A tryptophan flanked by arginines marked the binding site on the F5/8 type C domain-containing protein of Patiria miniata, a surface built from loops that mixed charged and nonpolar side chains. A 64-residue minibinder and its mutants were compared against this site. Every structure and every effect on binding came from computation, not experiment.

Target sequence: MDLTHQFKVMPRFPPTAECSEPLGMEDGTIPDDHITASSFVDLSCCTPQKGRLNSGGAWVPWRNEGSWIEVDLANSCVVSGVITKSRRNSAYPGYVTKYKVAFRNQSTSDSTYVTDANGNAKVFMGNTDGHTPVTNMLDQSVVATVVRIEPTEWQRWVRLQFELLGCRRD

Starting binder sequence: MKRYEMVLPLQGRRLRIIRFAKDEKRAREMAEQTIEIAPFAESPEQFKRMLKKMYGPNIIVIIQ

Predicted structure:
């Protein structure tokens, strides 16, 4: 018992059991100018701000390959999950089927990928149709000021709405 | 690259849209995306500029 004390002399961390609330894409807590993307179709349907969950549109880049959308949370937050979907009522559904998540805790630091158990960038399984949301919880929550979603596979084209789940740290 | 042509009615005009794509599947995806976003166009001229920005050398748009 006492021999394990050396490896257990770490600060106790508060429980994180209830850290999965919406961080403010859908409800507007995150301001429009905090949502940016690699590119977007220059139409009202399709701006980065339409990447808010249930917005009535969706973010649509004009280049699918290498595309990304990014959220500045303003302050450090615990991020524990992502909800993704596409825009409903589309004759030709486009949607993201796989994506990676990158993050950084300071605006000037390099971003890091959320990793799998092997230390590789985790590929999340995304949407499978144009209307059903998919929730992915991170295996381990991250502390982030900025979060980036990088589509890696899609049906037809990238068309994305999302919400971040976690809790604000103050 | 192969050449695929379509005509799109838009706001009282006719857009002749020529796509260059590796195969029919890609040409169809370009057409489908074009049709899906067309209702949000501010004008035929703005839509042409947007399509050219989106697809670069792989599209020619002629407003008739």
């Amino acid at each position: 018992m006492d021999l394990t004390h050396q490896f257990k002399v770490m600060p106790r961390f508060p429980p994180t059991a209830e850290c999965s609330e919406p961080l403010g894409m859908e409800d507007g807590t995150i301001p429009d100018d905090h949502i940016t993307a690699s590119s977007f179709v220059d139409l009202s349907c399709c701006t980065p701000q339409k990447g808010r969950l249930n917005s009535g549109g969706a973010w649509v880049p004009w280049r699918n390959e290498g595309s990304w959308i990014e959220v500045d949370l303003a302050n450090s937050c615990v991020v524990s999950g992502v909800i993704t979907k596409s825009r409903r009522n589309s004759a030709y559904p486009g949607y993201v089927t796989k994506y990676k998540v990158a993050f950084r805790n300071q605006s000037t630091s390099d971003s890091t990928y959320v990793t799998d158990a092997n230390g590789n960038a985790k590929v999340f399984m995304g949407n499978t149709d144009g209307h059903t949301p998919v929730t992915n919880m991170l295996d381990q929550s991250v502390v982030a000021t900025v979060v980036r979603i990088e589509p890696t596979e899609w049906q037809r084209w990238v068309r994305l709405q999302f919400e971040l789940l976690g809790c604000r740290r103050d | 690259m192969k050449r695929y042509e379509m005509v799109l009615p838009l706001q009282g005009r006719r857009l002749r849209i020529i796509r260059f794509a590796k195969d029919e599947k890609r040409a169809r995806e370009m057409a489908e995306q074009t049709i899906e976003i067309a209702p949000f166009a501010e004008s035929p001229e703005q839509f042409k500029r947007m399509l050219k920005k989106m697809y670069g050398p792989n599209i020619i748009v002629i407003i008739q």

In the starting model, helix 1 of the binder laid E32, Q33 and E36 against that tryptophan, target W157, while I37 and F40 met target L43. Helix 2 brought Q46, M50, K53 and M54 to the region formed by target V41, D42, L43 and W62. Each mutant was made from, and compared with, the best design up to that point, called the baseline. All changes were in the binder.

A41V enlarged a loop alanine that only grazed target L43. The change was computed to be unfavorable. No reliable pose emerged, though a branched side chain may have crowded the turn between the helices.

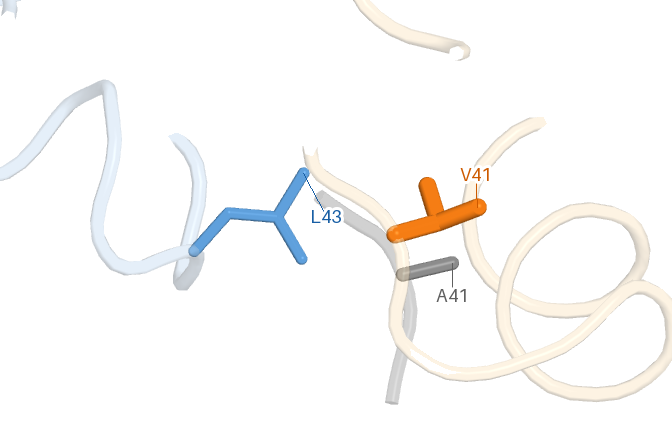
A41V is shown near target L43, with the old side chain gray, the new one orange and target residues blue. Each close-up shows one of several predicted models, with close polar atoms joined by dashes; the text counts only contacts that most of the models share.

F40L replaced the helix 1 phenylalanine that rested on target L43 and C45. This mutant was a far poorer predicted binder and could not be placed with confidence. Leucine kept the nonpolar character, so the missing feature was probably the broad, flat ring.

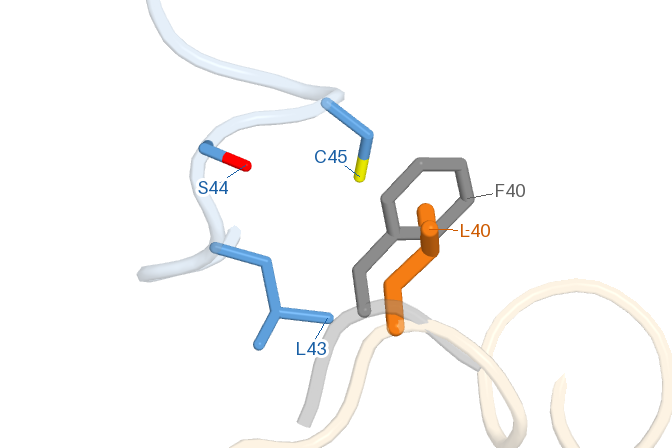
F40L is shown with target L43, S44 and C45.

In helix 2, M50R altered a methionine lying against target V41 and L43. It was predicted to weaken binding greatly. The pose became uncertain, plausibly because burying a charge against nonpolar side chains is costly.

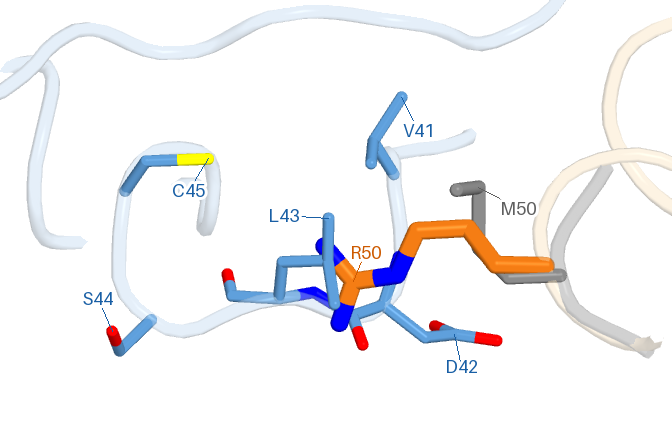
M50R, overlaid on the baseline pose, appears beside target residues V41 to C45.

A41L put leucine in place of the loop alanine at the edge of target L43. The result was a poorer predicted binder with no dependable pose. Since valine had fared similarly, side-chain size seemed a likelier problem than branching near the backbone.

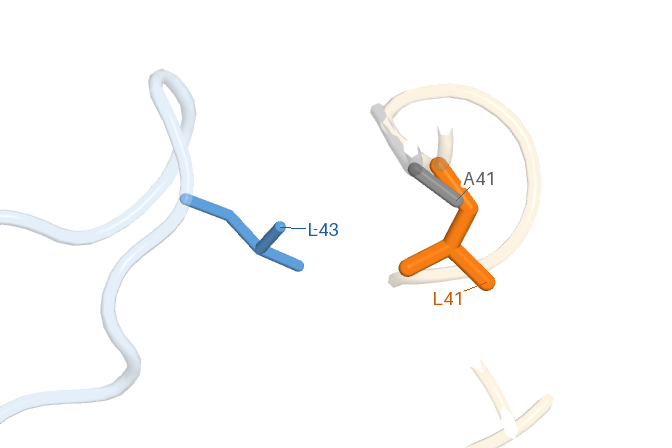
A41L is drawn next to target L43.

E32M removed a helix 1 glutamate that lay against target Y92 and W157 and formed a salt bridge with R156. The substitution was computed to be unfavorable, and its contacts could not be assigned. Methionine can pack against aromatic rings but cannot pair with arginine, which suggested that the charge mattered.

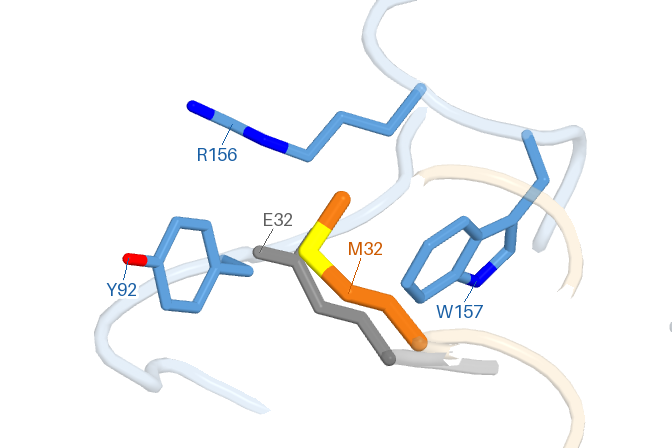
E32M is shown among target Y92, R156 and W157.

E32V and A41I were made together, changing the glutamate at target Y92, R156 and W157 and the alanine near target L43. Binding was predicted to weaken sharply, with no trustworthy pose. Lost charge and added bulk in the loop may both have contributed, but their shares could not be separated.

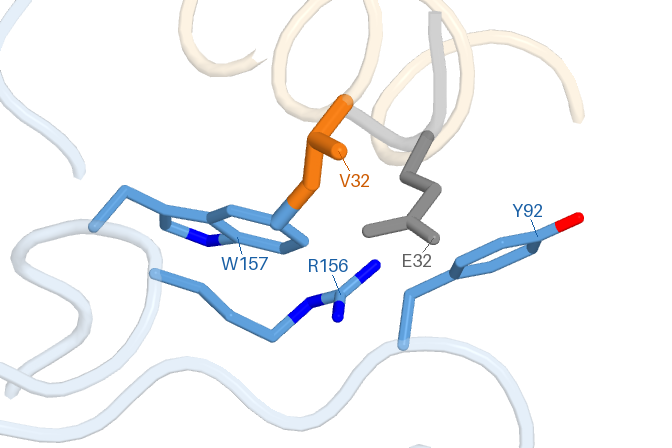
The E32V change appears with target Y92, R156 and W157.

F40I exchanged the ring covering target L43 and C45 for isoleucine. It was computed to be highly unfavorable, leaving the binder's position unresolved. As with leucine, an aliphatic side chain apparently could not stand in for an aromatic one.

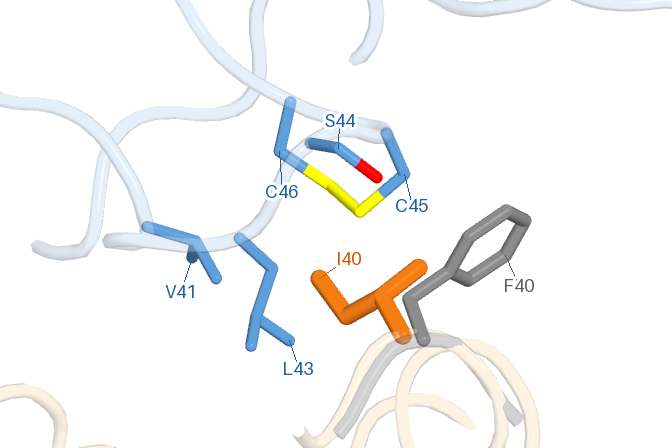
F40I, overlaid on the baseline pose, is shown with target V41, L43, C45 and C46.

E36Y replaced a helix 1 glutamate that formed salt bridges with target R87 and R159, hydrogen-bonded to S90 and the backbone of A91 and Y92, and lay against Y92 and W157. The mutant was a poorer predicted binder. No pose was reliable, but a bulky, neutral ring seemed ill suited to a pocket of positive charges and hydrogen-bond donors.

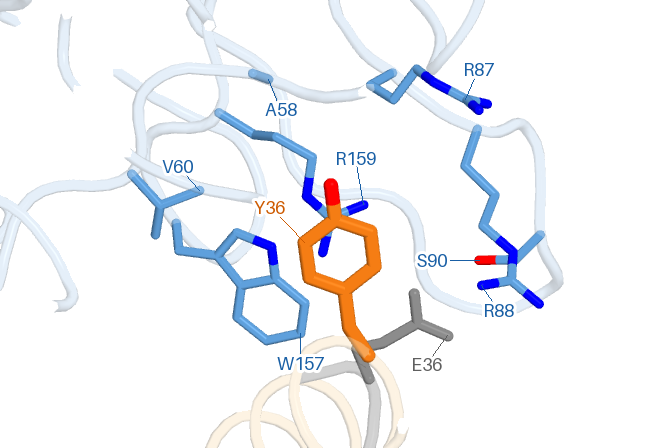
E36Y is shown amid target residues including R87, S90, W157 and R159.

E29I changed a helix 1 glutamate that scarcely reached target R156 and W157. It was predicted to strengthen binding, and the mutant became the baseline. Isoleucine settled against both residues, probably offering nonpolar surface to the indole ring and the arginine's aliphatic stem. The gain came even though binder E36 lost its backbone hydrogen bonds to target A91 and Y92 and its packing with Y92.

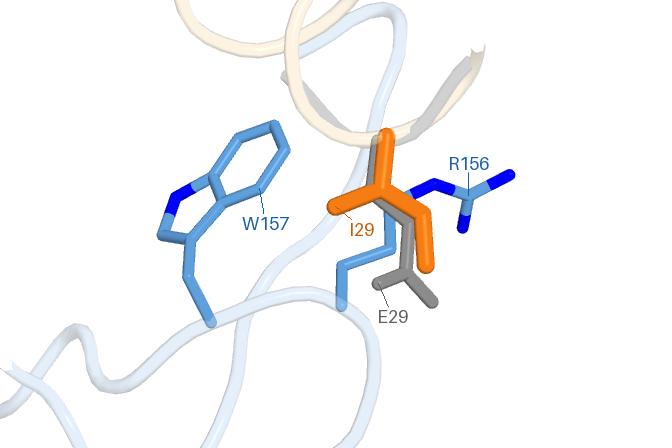
E29I is drawn beside target R156 and W157.

F40Y added a hydroxyl to the ring on target L43 and C45. Predicted binding was essentially unchanged, and the baseline was kept. Tyrosine preserved the packing and gained a hydrogen bond to target R87, whose benefit may have been offset by the cost of stripping water from the hydroxyl.

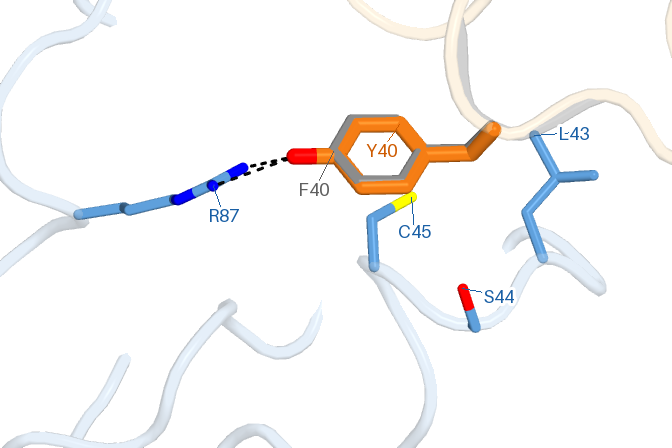
F40Y appears with target L43, S44, C45 and R87.

Q33V and F40Q jointly altered the helix 1 glutamine on target W157 and the phenylalanine on target L43 and C45. The pair was computed to be strongly unfavorable and gave no credible pose. Loss of the ring would fit the other results at position 40, although neither change was examined alone.

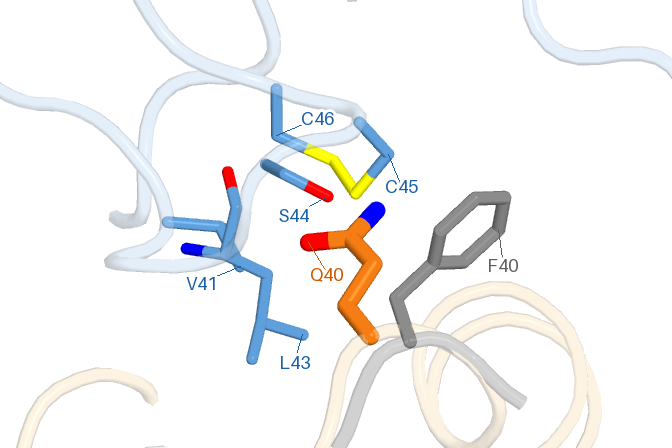
F40Q, overlaid on the baseline pose, is drawn with target V41, L43, C45 and C46.

M54F replaced the helix 2 methionine that contacted target V41 and W62. The change was predicted to weaken binding. Phenylalanine reached the same partners, while binder I29 lost contact with target R156 and binder E36 gained packing with target W157. These shifts did not clearly explain the result, though a rigid ring may have fitted less easily than a flexible chain.

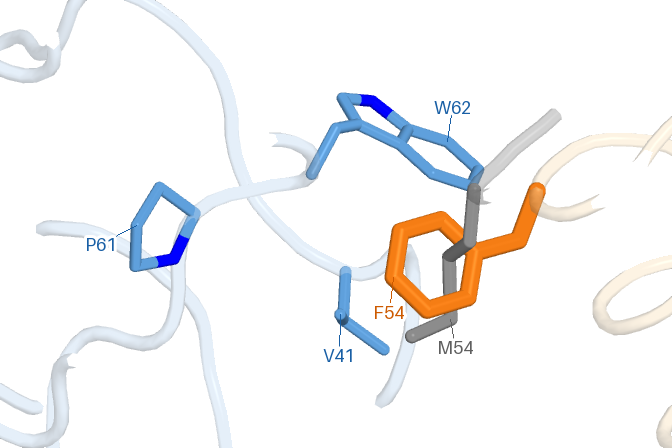
M54F is shown with target V41, P61 and W62.

I37L and K53W changed a helix 1 isoleucine on target L43 and a helix 2 lysine on target W62. Together they were computed to be neutral, so the baseline stood. Leucine touched target V41 as well as L43, and tryptophan stayed against W62. Either both changes mattered little or their effects cancelled.

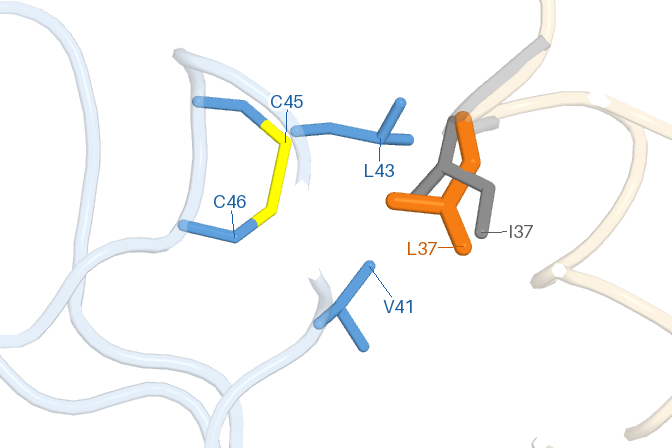
The I37L change of the double mutant appears with target V41, L43, C45 and C46.

I37L was then made alone, again at the contact with target L43. This mutant was a better predicted binder and became the baseline. Leucine extended to target V41, and binder E36 gained a backbone hydrogen bond to target A91 and packing with Y92 and W157. The different branching probably seated helix 1 more closely, and the comparison implied that K53W had offset the benefit.

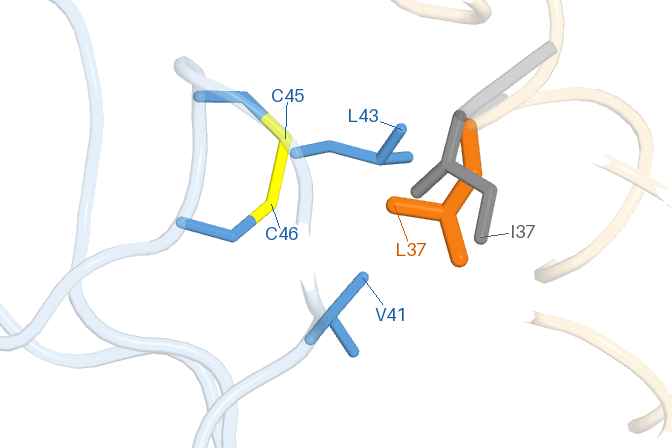
I37L is shown with target V41, L43, C45 and C46.

I29E restored glutamate where isoleucine lay against target R156 and W157. The reversion was computed to be unfavorable. Glutamate again made only glancing contact, and binder K53 lost a salt bridge with target D42. Despite the nearby arginine, nonpolar packing appeared more useful here than negative charge.

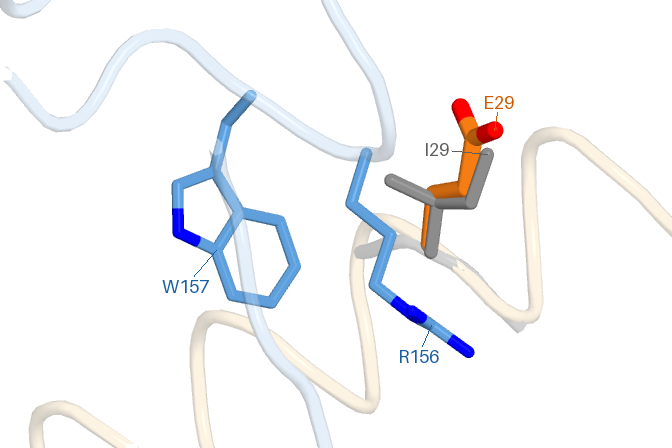
I29E is drawn beside target R156 and W157.

E32L and I35F changed the glutamate that engaged target Y92, R156 and W157 and a helix 1 isoleucine that touched Y92. The combination was predicted to weaken binding. Leucine kept the aromatic contacts without the salt bridge, and phenylalanine found no consistent partner. Binder E36 also lost its hydrogen bond to target A91 and its packing with Y92, and binder K53 its bridge to target D42. Weaker polar pairing was a plausible cause, but neither change could be singled out.

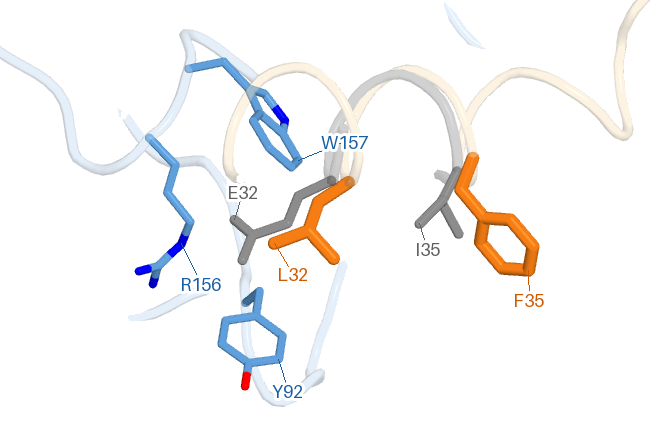
E32L and I35F appear with target Y92, R156 and W157.

L37P introduced proline where leucine met target V41 and L43. The mutant was a much poorer predicted binder, with no well-defined pose. Proline lacks the amide hydrogen needed within a helix and probably distorted the segment carrying binder E36 and F40.

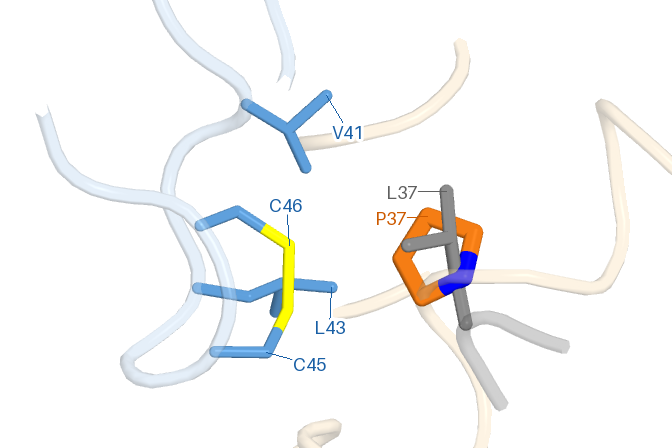
L37P, overlaid on the baseline pose, is shown with target V41, L43, C45 and C46.

F40Y and M50V altered the ring on target L43 and C45 and the methionine on target V41 and L43. The pair was computed to be highly favorable, and both changes entered the baseline. Tyrosine retained the ring's contacts, valine lay against target L43 and W62, and binder L37 no longer reached target V41. A compact valine may have let helix 2 sit closer. F40Y alone had been neutral on an earlier baseline, which pointed to M50V or to the combination, but M50V was never tested separately.

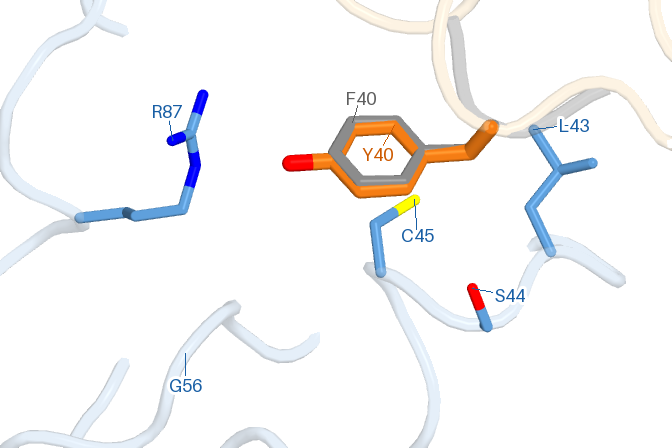
The F40Y change is shown with target L43, S44, C45, G56 and R87.

E32N shortened and neutralized the glutamate that paired with target R156 and rested on Y92 and W157. It was predicted to weaken binding severely. Asparagine retained only the Y92 contact. Binder R28 and I29 took over from I35 against target Y92, and binder E36 lost its salt bridge to target R87 and its hydrogen bond to A91. Losing both reach and charge probably unsettled this part of the helix.

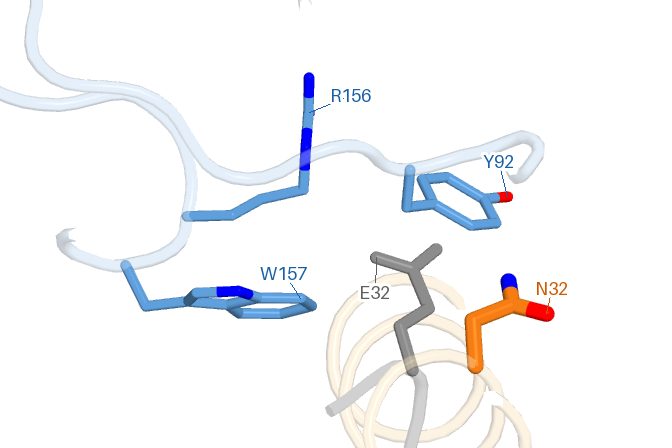
E32N is drawn among target Y92, R156 and W157.

The best design overall carried E29I, I37L, F40Y and M50V. It was a far better predicted binder than the starting design, and its interface was modelled with confidence.

Final binder sequence: MKRYEMVLPLQGRRLRIIRFAKDEKRARIMAEQTIELAPYAESPEQFKRVLKKMYGPNIIVIIQ

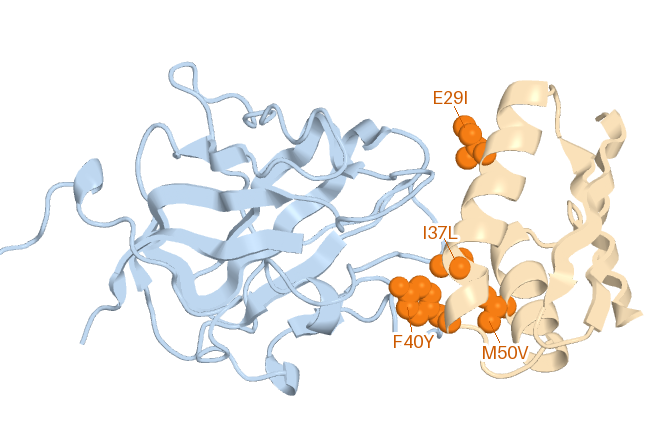
The final complex is shown with the target pale blue, the binder pale orange and side chains differing from the start as orange spheres.

Around the target's arginines, the predictions favored glutamates at binder positions 32 and 36, the first pairing with target R156 and the second engaging R87, R159, S90 and the adjoining backbone. Isoleucine was preferred to glutamate at position 29, against target R156 and W157. Binder Q33 and I35 contacted target W157 and Y92, respectively, but were never varied alone.

Around target L43, the predictions favored leucine at binder position 37, an aromatic ring at 40 and, alongside tyrosine there, a small nonpolar valine at 50. Methionine suited position 54, against target V41 and W62, and lysine at 53 paired with target D42. They disfavored removing either glutamate, replacing the ring at 40 with a nonaromatic side chain, enlarging the alanine at 41, and introducing proline at 37, arginine at 50 or phenylalanine at 54.